Our target was adenylate kinase from Helicobacter trogontum, and the binder was a nanobody, a single antibody domain that reaches its target mostly through three loops, CDR1, CDR2 and CDR3. I number both chains sequentially from the first residue shown.

The target sequence: MIVLIGGESHTGKTLLAQRLLETYHYPYMSLDHLKMGFIKGLKNPPFSVEEDSKIAAFLWDIVLGIIETCNENEQNLILEGIYIKPKDVRILLDSYPFSPIKVFFHLFKAIYSKTL

The starting binder: QVQLVESGGGLVQAGGSLRLSCAASGSIEDAKLSGWYRQAPGKQRELVAAILRSGRTNYADSVKGRFTISRDNAKNTVYLQMNSLKPGDTAVYYCNLVTSDYSGLTRYWGQGTQVTVSS

Backbone model:
């Protein structure tokens, strides 16, 4: 099962992510860590921190590949980041065969959960 | 912006075949997913078939074994081969692409092509 955690990065999102880790005990991946891994870890990074369109497009390529692989292998994963927005999740749920997916958004302490 | 133009729709007898084409104004090689949806009068638009960038395909149960999605990156075209057509397949068929940008994932839609299956 894939668990997606969206919303802006601040203290409330960190608490939500911690509670979900304690509940599901799944591997956790931050999209900010993935982004900085490419920037800091590669000799010739594919983007700089200022290239927002390249970063968003590139990270979604990688994230979709990771989700597809986990789905095919029946592996569990928690993905967290500011790039996970309600409209992206709508497209993912409507167009892709990656169920089950649980989704949580930290917006004004509101939590959204959807399973296919 | 990507523009999508569907073609190949029309009137066909039950048991017949049609091939739908979706020409994209730009490269489809970078698309995350390409797909076909359909909408019958008074019904919601439904997924018919999708092909992922990896080549993995997904079909609605109602069309499995009858319809085949494919793509040709060199022609920037997505195809839907429809065999053993039934009157229940009558709908407007829409091409769909999923791409990414600053805001994340984005869907583009064509204007649609009518498919009518007569008894």
């Amino acid at each position: 099962m894939i668990v997606l955690i969206g919303g802006e990065s601040h203290t409330g999102k960190t608490l939500l992510a911690q509670r979900l880790l304690e509940t599901y005990h799944y591997p956790y991946m931050s999209l900010d860590h993935l982004k900085m891994g490419f920037i800091k870890g590669l000799k010739n990074p594919p983007f700089s921190v200022e290239e927002d369109s390249k970063i968003a497009a590139f990270l979604w390529d990688i994230v979709l590949g990771i989700i597809e692989t986990c789905n095919e292998n029946e592996q569990n994963l928690i993905l967290e980041g500011i790039y996970i927005k309600p409209k992206d999740v709508r497209i993912l749920l409507d167009s892709y065969p990656f169920s089950p997916i649980k989704v949580f958004f930290h917006l004004f302490k509101a939590i959204y959960s959807k399973t296919l | 912006q990507v523009q999508l133009v569907e073609s190949g729709g029309g009137l066909v007898q039950a048991g017949g075949s049609l091939r739908l084409s979706c020409a994209a104004s730009g490269s489809i090689e970078d698309a995350k997913l390409s797909g076909w949806y359909r909408q019958a009068p008074g019904k919601q638009r439904e997924l018919v078939a999708a092909i992922l960038r990896s080549g993995r395909t997904n079909y609605a149960d109602s069309v499995k074994g009858r319809f085949t999605i494919s793509r040709d990156n060199a022609k920037n075209t997505v195809y839907l081969q429809m065999n053993s057509l039934k009157p229940g397949d009558t709908a407007v068929y829409y091409c769909n692409l999923v791409t990414s940008d600053y805001s994340g994932l984005t869907r583009y839609w064509g204007q649609g092509t009518q498919v009518t299956v007569s008894s």

Everything I'll say about binding, the structures as much as the outcomes, was computed and not measured.

The first variant carried one mutation, valine 98 to proline, early in the binder's CDR3. Val98 was a small, greasy side chain resting against Ile91 on a target helix. In our computational screen, valine 98 to proline was predicted to weaken binding, and by a large margin, so the starting design stayed the best so far. The model gave no placement of this variant that we could trust, so there were no new contacts to read. Proline stiffens the backbone, and that may have disturbed the loop.

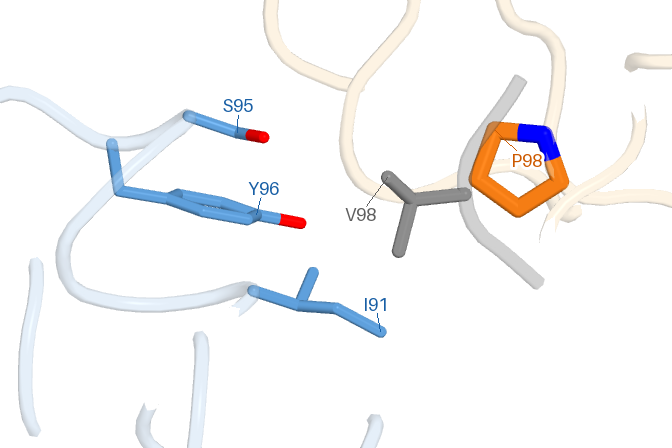
Valine 98 to proline, with the old side chain in gray, the new one in orange and the target's Ile91, Ser95 and Tyr96 in blue, the variant being laid onto the earlier design's pose. Throughout, dashed lines are the polar contacts of just the one model drawn; the text goes by what most predictions agree on, which may be fewer bonds.

Next, again from the starting design, came a double variant: leucine 52 to phenylalanine in CDR2 and threonine 106 to isoleucine in CDR3. Leu52 lay against the target's Glu68, Tyr96 and Phe98, while Thr106 made only light contact with Lys87 and Ile91. Together, these mutations may render the binder less potent at binding the target than the best design so far, which was kept. Phe52 still met the same three target residues, and Ile106 grazed only Ile91. What disappeared was a hydrogen bond from the binder's Arg56 to the target's Asn71. Perhaps the bulkier phenylalanine crowded that neighbor, though the pair can't tell us which mutation mattered.

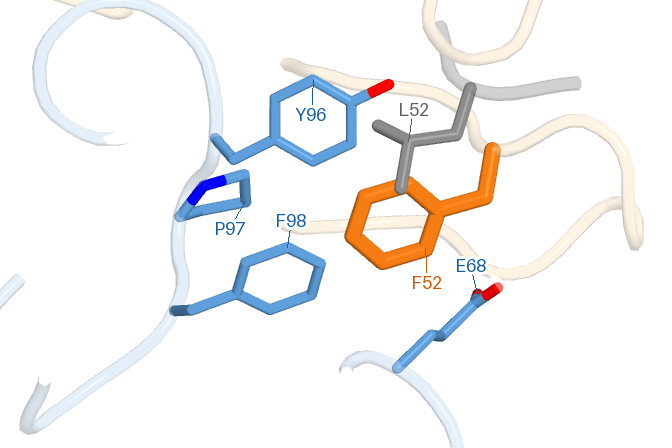
Leucine 52 to phenylalanine, beside the target's Glu68, Tyr96, Pro97 and Phe98.

The next variant paired lysine 32 to arginine in CDR1 with glycine 104 to asparagine in CDR3. Lys32 held a salt bridge to the target's Asp61, lay against Leu64, and made a hydrogen bond to Tyr96 through its own backbone. Gly104 sat close to Trp60, Lys87 and Asp88 but touched them only lightly. The variant's predicted affinity for the target decreased, and steeply, so neither mutation was carried forward. Here too the model offered no reliable pose. Arginine keeps lysine's positive charge, so my suspicion fell on position 104, where any side chain has to find room that glycine never needed.

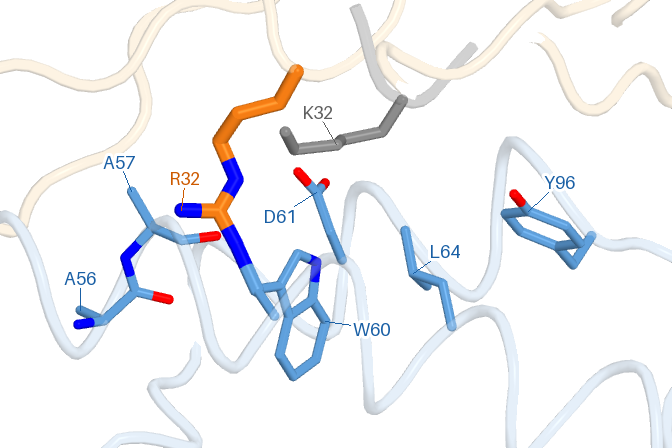
Lysine 32 to arginine, near the target's Ala56, Ala57, Trp60, Asp61, Leu64 and Tyr96.

Then a single mutation, aspartate 101 to glutamate, in the middle of CDR3. Asp101 only brushed the target's Ala57. Due to aspartate 101 to glutamate, the interaction was predicted to be reinforced, a plain improvement, and this became the best design so far. Glu101 itself still only brushed Ala57. The new contacts were next door: the Ser100 side chain now hydrogen-bonded to the backbone of Ala57, and Ser103 both hydrogen-bonded to and lay against the target's Ser53. The longer acidic side chain may have helped settle the loop, since its own contact hardly changed.

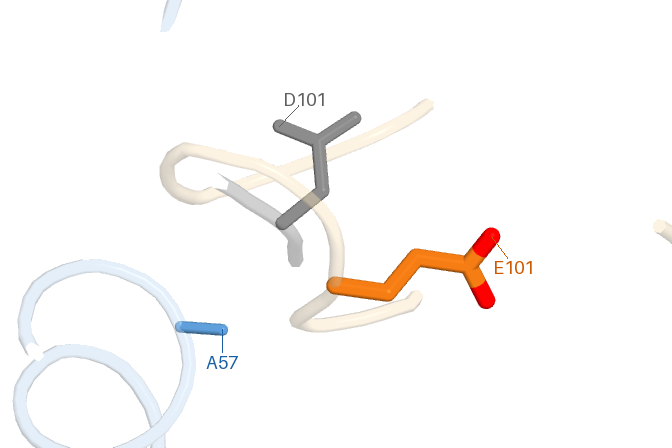
Aspartate 101 to glutamate, next to the target's Ala57.

From that design, the next variant combined serine 54 to arginine in CDR2 with glutamate 101 back to aspartate. Ser54 hydrogen-bonded to the target's Glu68, and Glu101 was the residue we had just met, brushing Ala57. In our computational screen, this pair was predicted to weaken binding, so Ser54 and Glu101 both stayed. Arg54 made only slight contact with Glu68, although their opposite charges should attract. In CDR3, Ser103 lost its contacts with Ser53, while Tyr102 now lay against Ser53 and Arg107 gained a hydrogen bond to Ser95. Since glutamate had helped on its own, giving it up may explain part of the loss.

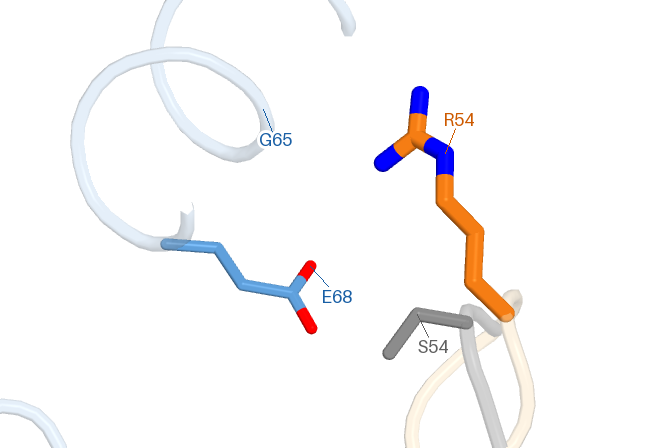
Serine 54 to arginine, near the target's Gly65 and Glu68.

Position 52 came back next, as leucine 52 to tyrosine, together with glycine 104 to serine. Leu52 still rested on Glu68, Tyr96 and Phe98, and Gly104 lightly touched Ala56, Ala57, Trp60, Lys87 and Asp88. The two mutations may render the binder far less potent at binding the target than the best design so far, which was left unchanged. Tyr52 kept Glu68 and Tyr96 but lost Phe98, and Ser104 reached only Lys87 and Asp88. Nearby, the binder lost Tyr37's hydrogen bond to Ser95, Arg56's to Asn71, and Asn58's contact with Pro97. A few replacements appeared, including Leu47 against Pro97. A larger, more polar side chain may suit the greasy patch around Phe98 poorly, but the change at 104 could be just as much to blame.

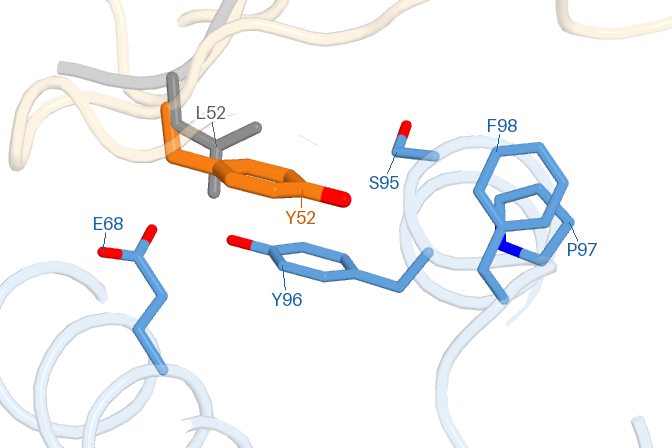
Leucine 52 to tyrosine, beside the target's Glu68, Ser95, Tyr96, Pro97 and Phe98.

Now two neighbors in CDR3 changed at once: tyrosine 102 to aspartate and serine 103 to glycine. In this design Tyr102 only grazed the target's Lys87. Ser103 did more, with a side-chain hydrogen bond to Ser53, contact with that residue, and a backbone hydrogen bond to Lys87. The variant's predicted affinity for the target increased, and both mutations were carried forward. Asp102 lightly touched Ser53, Lys54 and Ala57, and Gly103 formed a backbone-to-backbone hydrogen bond with Ser53. In CDR2, Ala50 now lay against Pro97 and Phe98, and Leu47, just before that loop, met Pro97. Perhaps two smaller residues let this stretch of loop settle closer to the target, but we can't divide the credit between them.

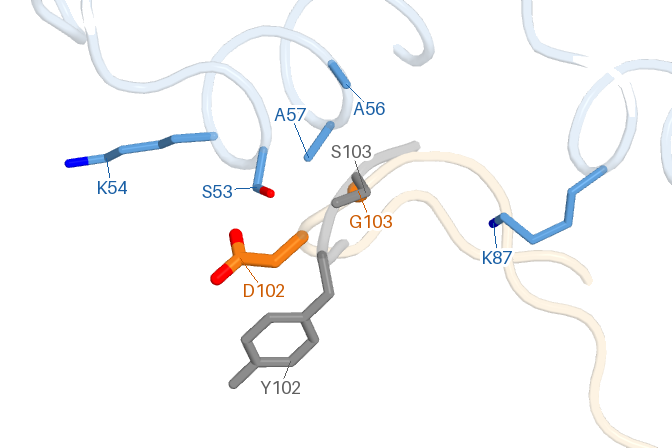
Serine 103 to glycine and tyrosine 102 to aspartate, near the target's Ser53, Lys54, Ala56, Ala57 and Lys87.

The next variant joined isoleucine 51 to tyrosine in CDR2 with valine 98 to phenylalanine in CDR3. Ile51 barely reached the target's Phe98, and the binder's Val98 still sat against Ile91. Due to these two mutations, the interaction was predicted to be badly undermined, so the best design so far stood. No dependable pose came out, and the contacts can't explain the drop. Both new side chains are much bulkier, and the simplest guess is that there wasn't space for them.

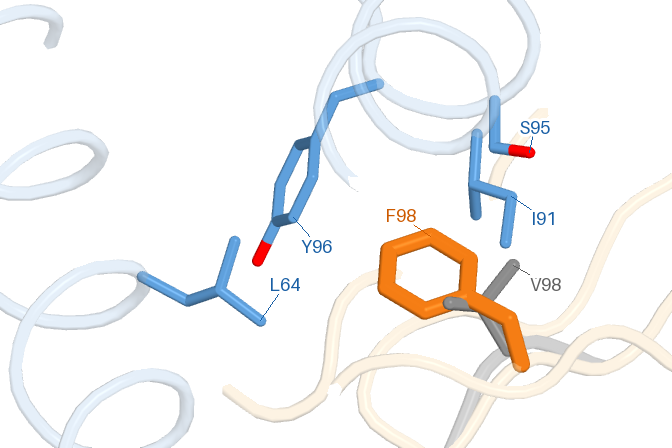
Valine 98 to phenylalanine, near the target's Leu64, Ile91, Ser95 and Tyr96.

Position 98 was mutated once more, valine 98 to lysine, along with threonine 57 to valine in CDR2. Thr57 made slight contact with the target's Phe98, and Val98 had its usual place on Ile91. In our computational screen, this pair was predicted to weaken binding by a wide margin, and neither mutation was kept. Again there was no trustworthy pose. A charged lysine is a poor chemical match for greasy Ile91, which may be the trouble, though threonine 57 changed as well.

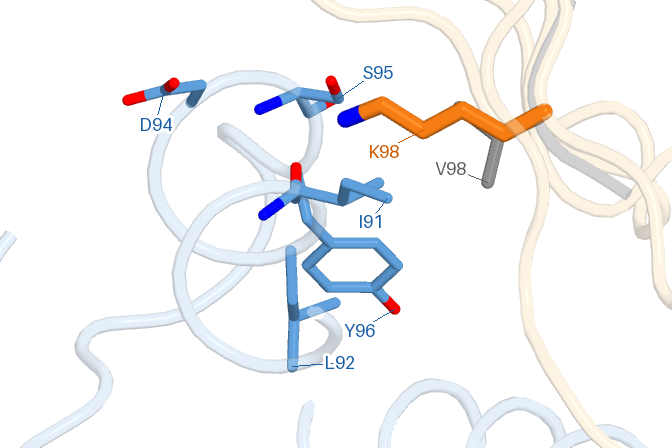
Valine 98 to lysine, laid onto the earlier design's pose, near the target's Ile91, Leu92, Asp94, Ser95 and Tyr96.

Then came asparagine 96 to histidine and serine 100 to threonine, both in CDR3. Asn96 just touched the target's Ser95, and the Ser100 side chain hydrogen-bonded to the backbone of Ala57. Together these mutations may render the binder more potent at binding the target than the best design so far, and the variant took over that role. His96 now hydrogen-bonded to Ser95. Thr100 lay against Ala57, Trp60 and Asp61 and hydrogen-bonded to Asp61. Threonine keeps serine's hydroxyl and adds a methyl group, so it can do both jobs, which may be part of the gain. His96 may have contributed too.

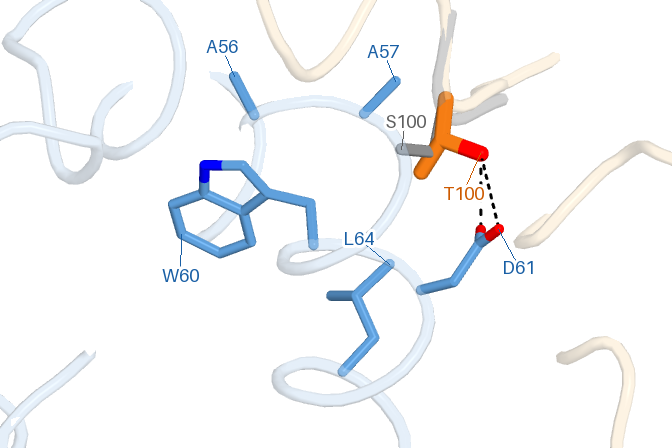
Serine 100 to threonine, among the target's Ala56, Ala57, Trp60, Asp61 and Leu64.

From there we turned to CDR1 with leucine 33 to tyrosine. Leu33 rested on the target's Ser95 and Tyr96. The leucine 33 to tyrosine variant's predicted affinity for the target decreased, so leucine stayed. Yet Tyr33 made more contacts of its own, with a hydrogen bond to Ser95 and contact with Ser95, Tyr96 and Pro97. Leu52 and Asn58 also picked up contacts with Pro97. The cost was His96's hydrogen bond to Ser95, perhaps because the larger tyrosine now competed for that residue. More contacts didn't mean a better prediction.

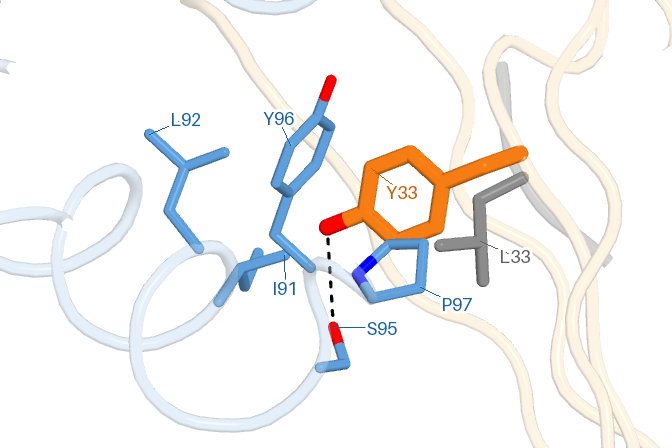
Leucine 33 to tyrosine, near the target's Ile91, Leu92, Ser95, Tyr96 and Pro97.

The same residue was then changed to something quite different, leucine 33 to proline, starting from the same Ser95 and Tyr96 contacts. Due to leucine 33 to proline, the interaction was predicted to be undermined, and the best design so far held. Pro33 still touched both target residues, so the contacts don't account for the loss. Proline's rigidity within CDR1 is a possible reason.

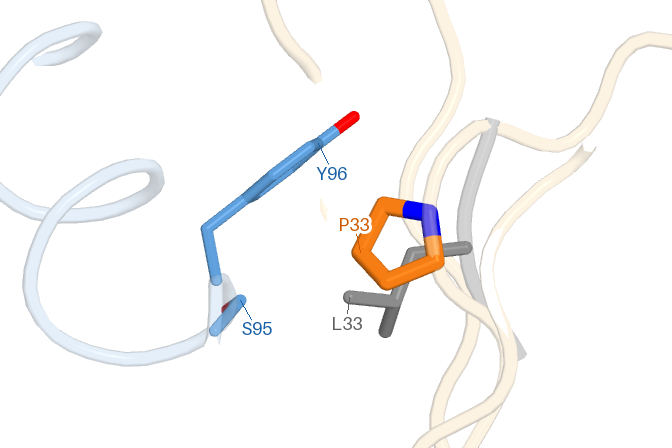
Leucine 33 to proline, beside the target's Ser95 and Tyr96.

Late in CDR3, the next variant combined leucine 105 to glutamine with arginine 107 to asparagine. Leu105 lay against the target's Trp60, Asp88 and Ile91, and its backbone hydrogen-bonded to Lys87 and Asp88. Arg107 rested on Ile91 and held a salt bridge to Asp94. In our computational screen, the pair was predicted to weaken binding severely, so both original residues remained. Gln105 kept Trp60 and Ile91 and hydrogen-bonded to Asp88, but Asn107 kept only Ile91. His96 also lost its bond to Ser95, and Thr100 its contact with Trp60. Uncharged asparagine can't replace arginine's salt bridge, a likely part of the cost.

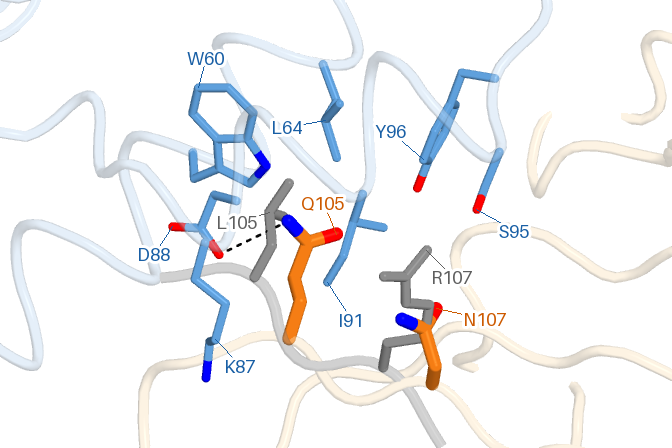
Leucine 105 to glutamine and arginine 107 to asparagine, near the target's Trp60, Leu64, Lys87, Asp88, Ile91, Ser95 and Tyr96.

Leucine 105 to phenylalanine followed, paired with leucine 33 to valine. Leu105 and Leu33 had the same contacts I've just described. This combination may render the binder less potent at binding the target than the best design so far, and it was set aside. Phe105 kept everything Leu105 had and added Leu64, whereas Val33 kept Tyr96 but lost Ser95. His96's bond to Ser95 and Thr100's contact with Trp60 went missing again. The bulk of phenylalanine may have shifted its neighbors, but the shorter valine could also have contributed.

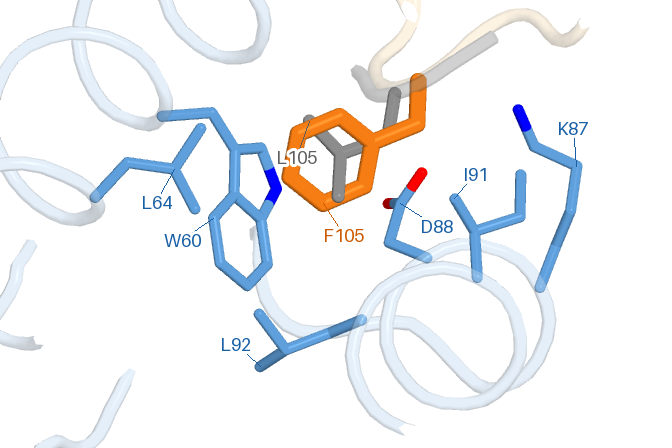
Leucine 105 to phenylalanine, near the target's Trp60, Leu64, Lys87, Asp88, Ile91 and Leu92.

Another pair followed: leucine 33 to glycine in CDR1 and alanine 50 to phenylalanine in CDR2. Leu33 again covered Ser95 and Tyr96, while Ala50 only skimmed Ser95. The variant's predicted affinity for the target was maintained, about level with the best design so far, which was not replaced. Gly33 barely met Tyr96, but Phe50 now lay against both Ser95 and Tyr96. It seems the large aromatic ring covered roughly what leucine gave up.

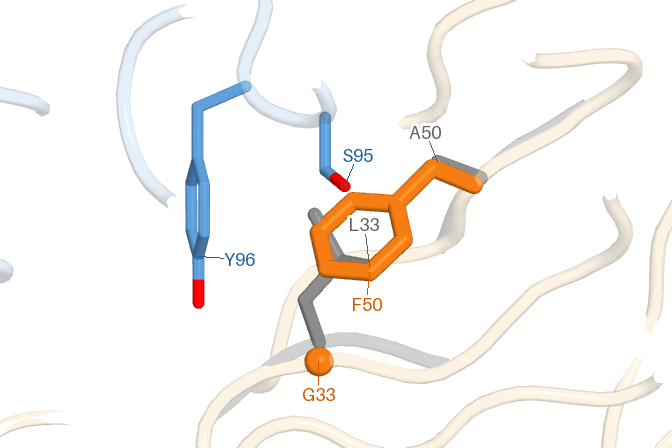
Leucine 33 to glycine and alanine 50 to phenylalanine, beside the target's Ser95 and Tyr96.

Lysine 32 to arginine then returned, this time with aspartate 102 to alanine. Lys32 held its salt bridge to Asp61 and lay against Leu64, and Asp102 rested on the target's Ser53. Due to these mutations, the interaction was predicted to be essentially undisturbed, and the best design so far remained in place. Arg32 reproduced both lysine contacts, as its matching charge would suggest, and Ala102 still lightly touched Ser53 and Ala57.

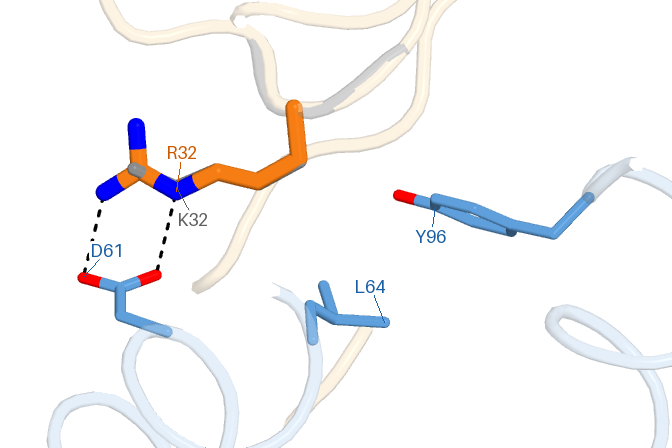
Lysine 32 to arginine, near the target's Asp61, Leu64 and Tyr96.

So the best design overall was the one that brought in His96 and Thr100, on top of Glu101, Asp102 and Gly103. It was predicted to bind far better than the starting design.

The final binder: QVQLVESGGGLVQAGGSLRLSCAASGSIEDAKLSGWYRQAPGKQRELVAAILRSGRTNYADSVKGRFTISRDNAKNTVYLQMNSLKPGDTAVYYCHLVTTEDGGLTRYWGQGTQVTVSS

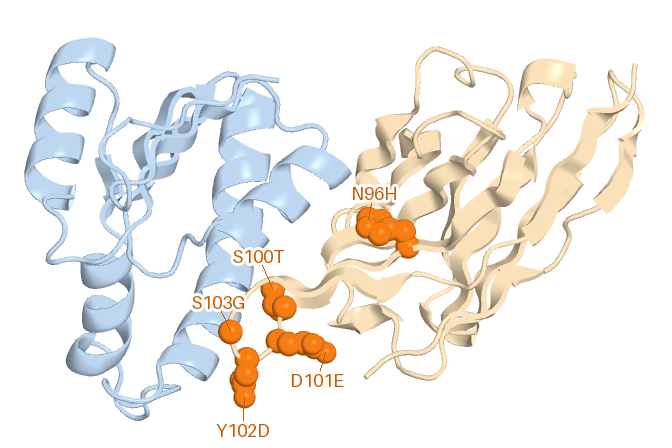
The whole final complex, with the target in pale blue, the binder in pale orange and the side chains that differ from the start as orange spheres.

What does this target want from a binder? At position 98 the predictions favored a compact, greasy valine against Ile91: proline failed alone, and phenylalanine and lysine failed in pairs. Position 105 favored leucine in the pocket by Trp60 and Ile91, and position 107 an arginine facing Asp94, though their replacements were only tested in combination. Position 32 needs a positive charge for Asp61, and lysine or arginine seemed to serve. Position 33 favored leucine over tyrosine or proline, while glycine was tolerated alongside Phe50. In CDR2, leucine at 52 and serine at 54 looked safest, again with the doubt that comes from paired mutations.

In the middle of CDR3, glutamate at 101 helped on its own. Threonine at 100 and histidine at 96 helped together, as did aspartate and glycine at 102 and 103, and alanine at 102 later seemed about as good. I'd avoid side chains at glycine 104, since both attempts came with large predicted losses, although each had a partner. Above all, the predictions favored small adjustments that let neighboring residues keep their contacts over bulk added for its own sake.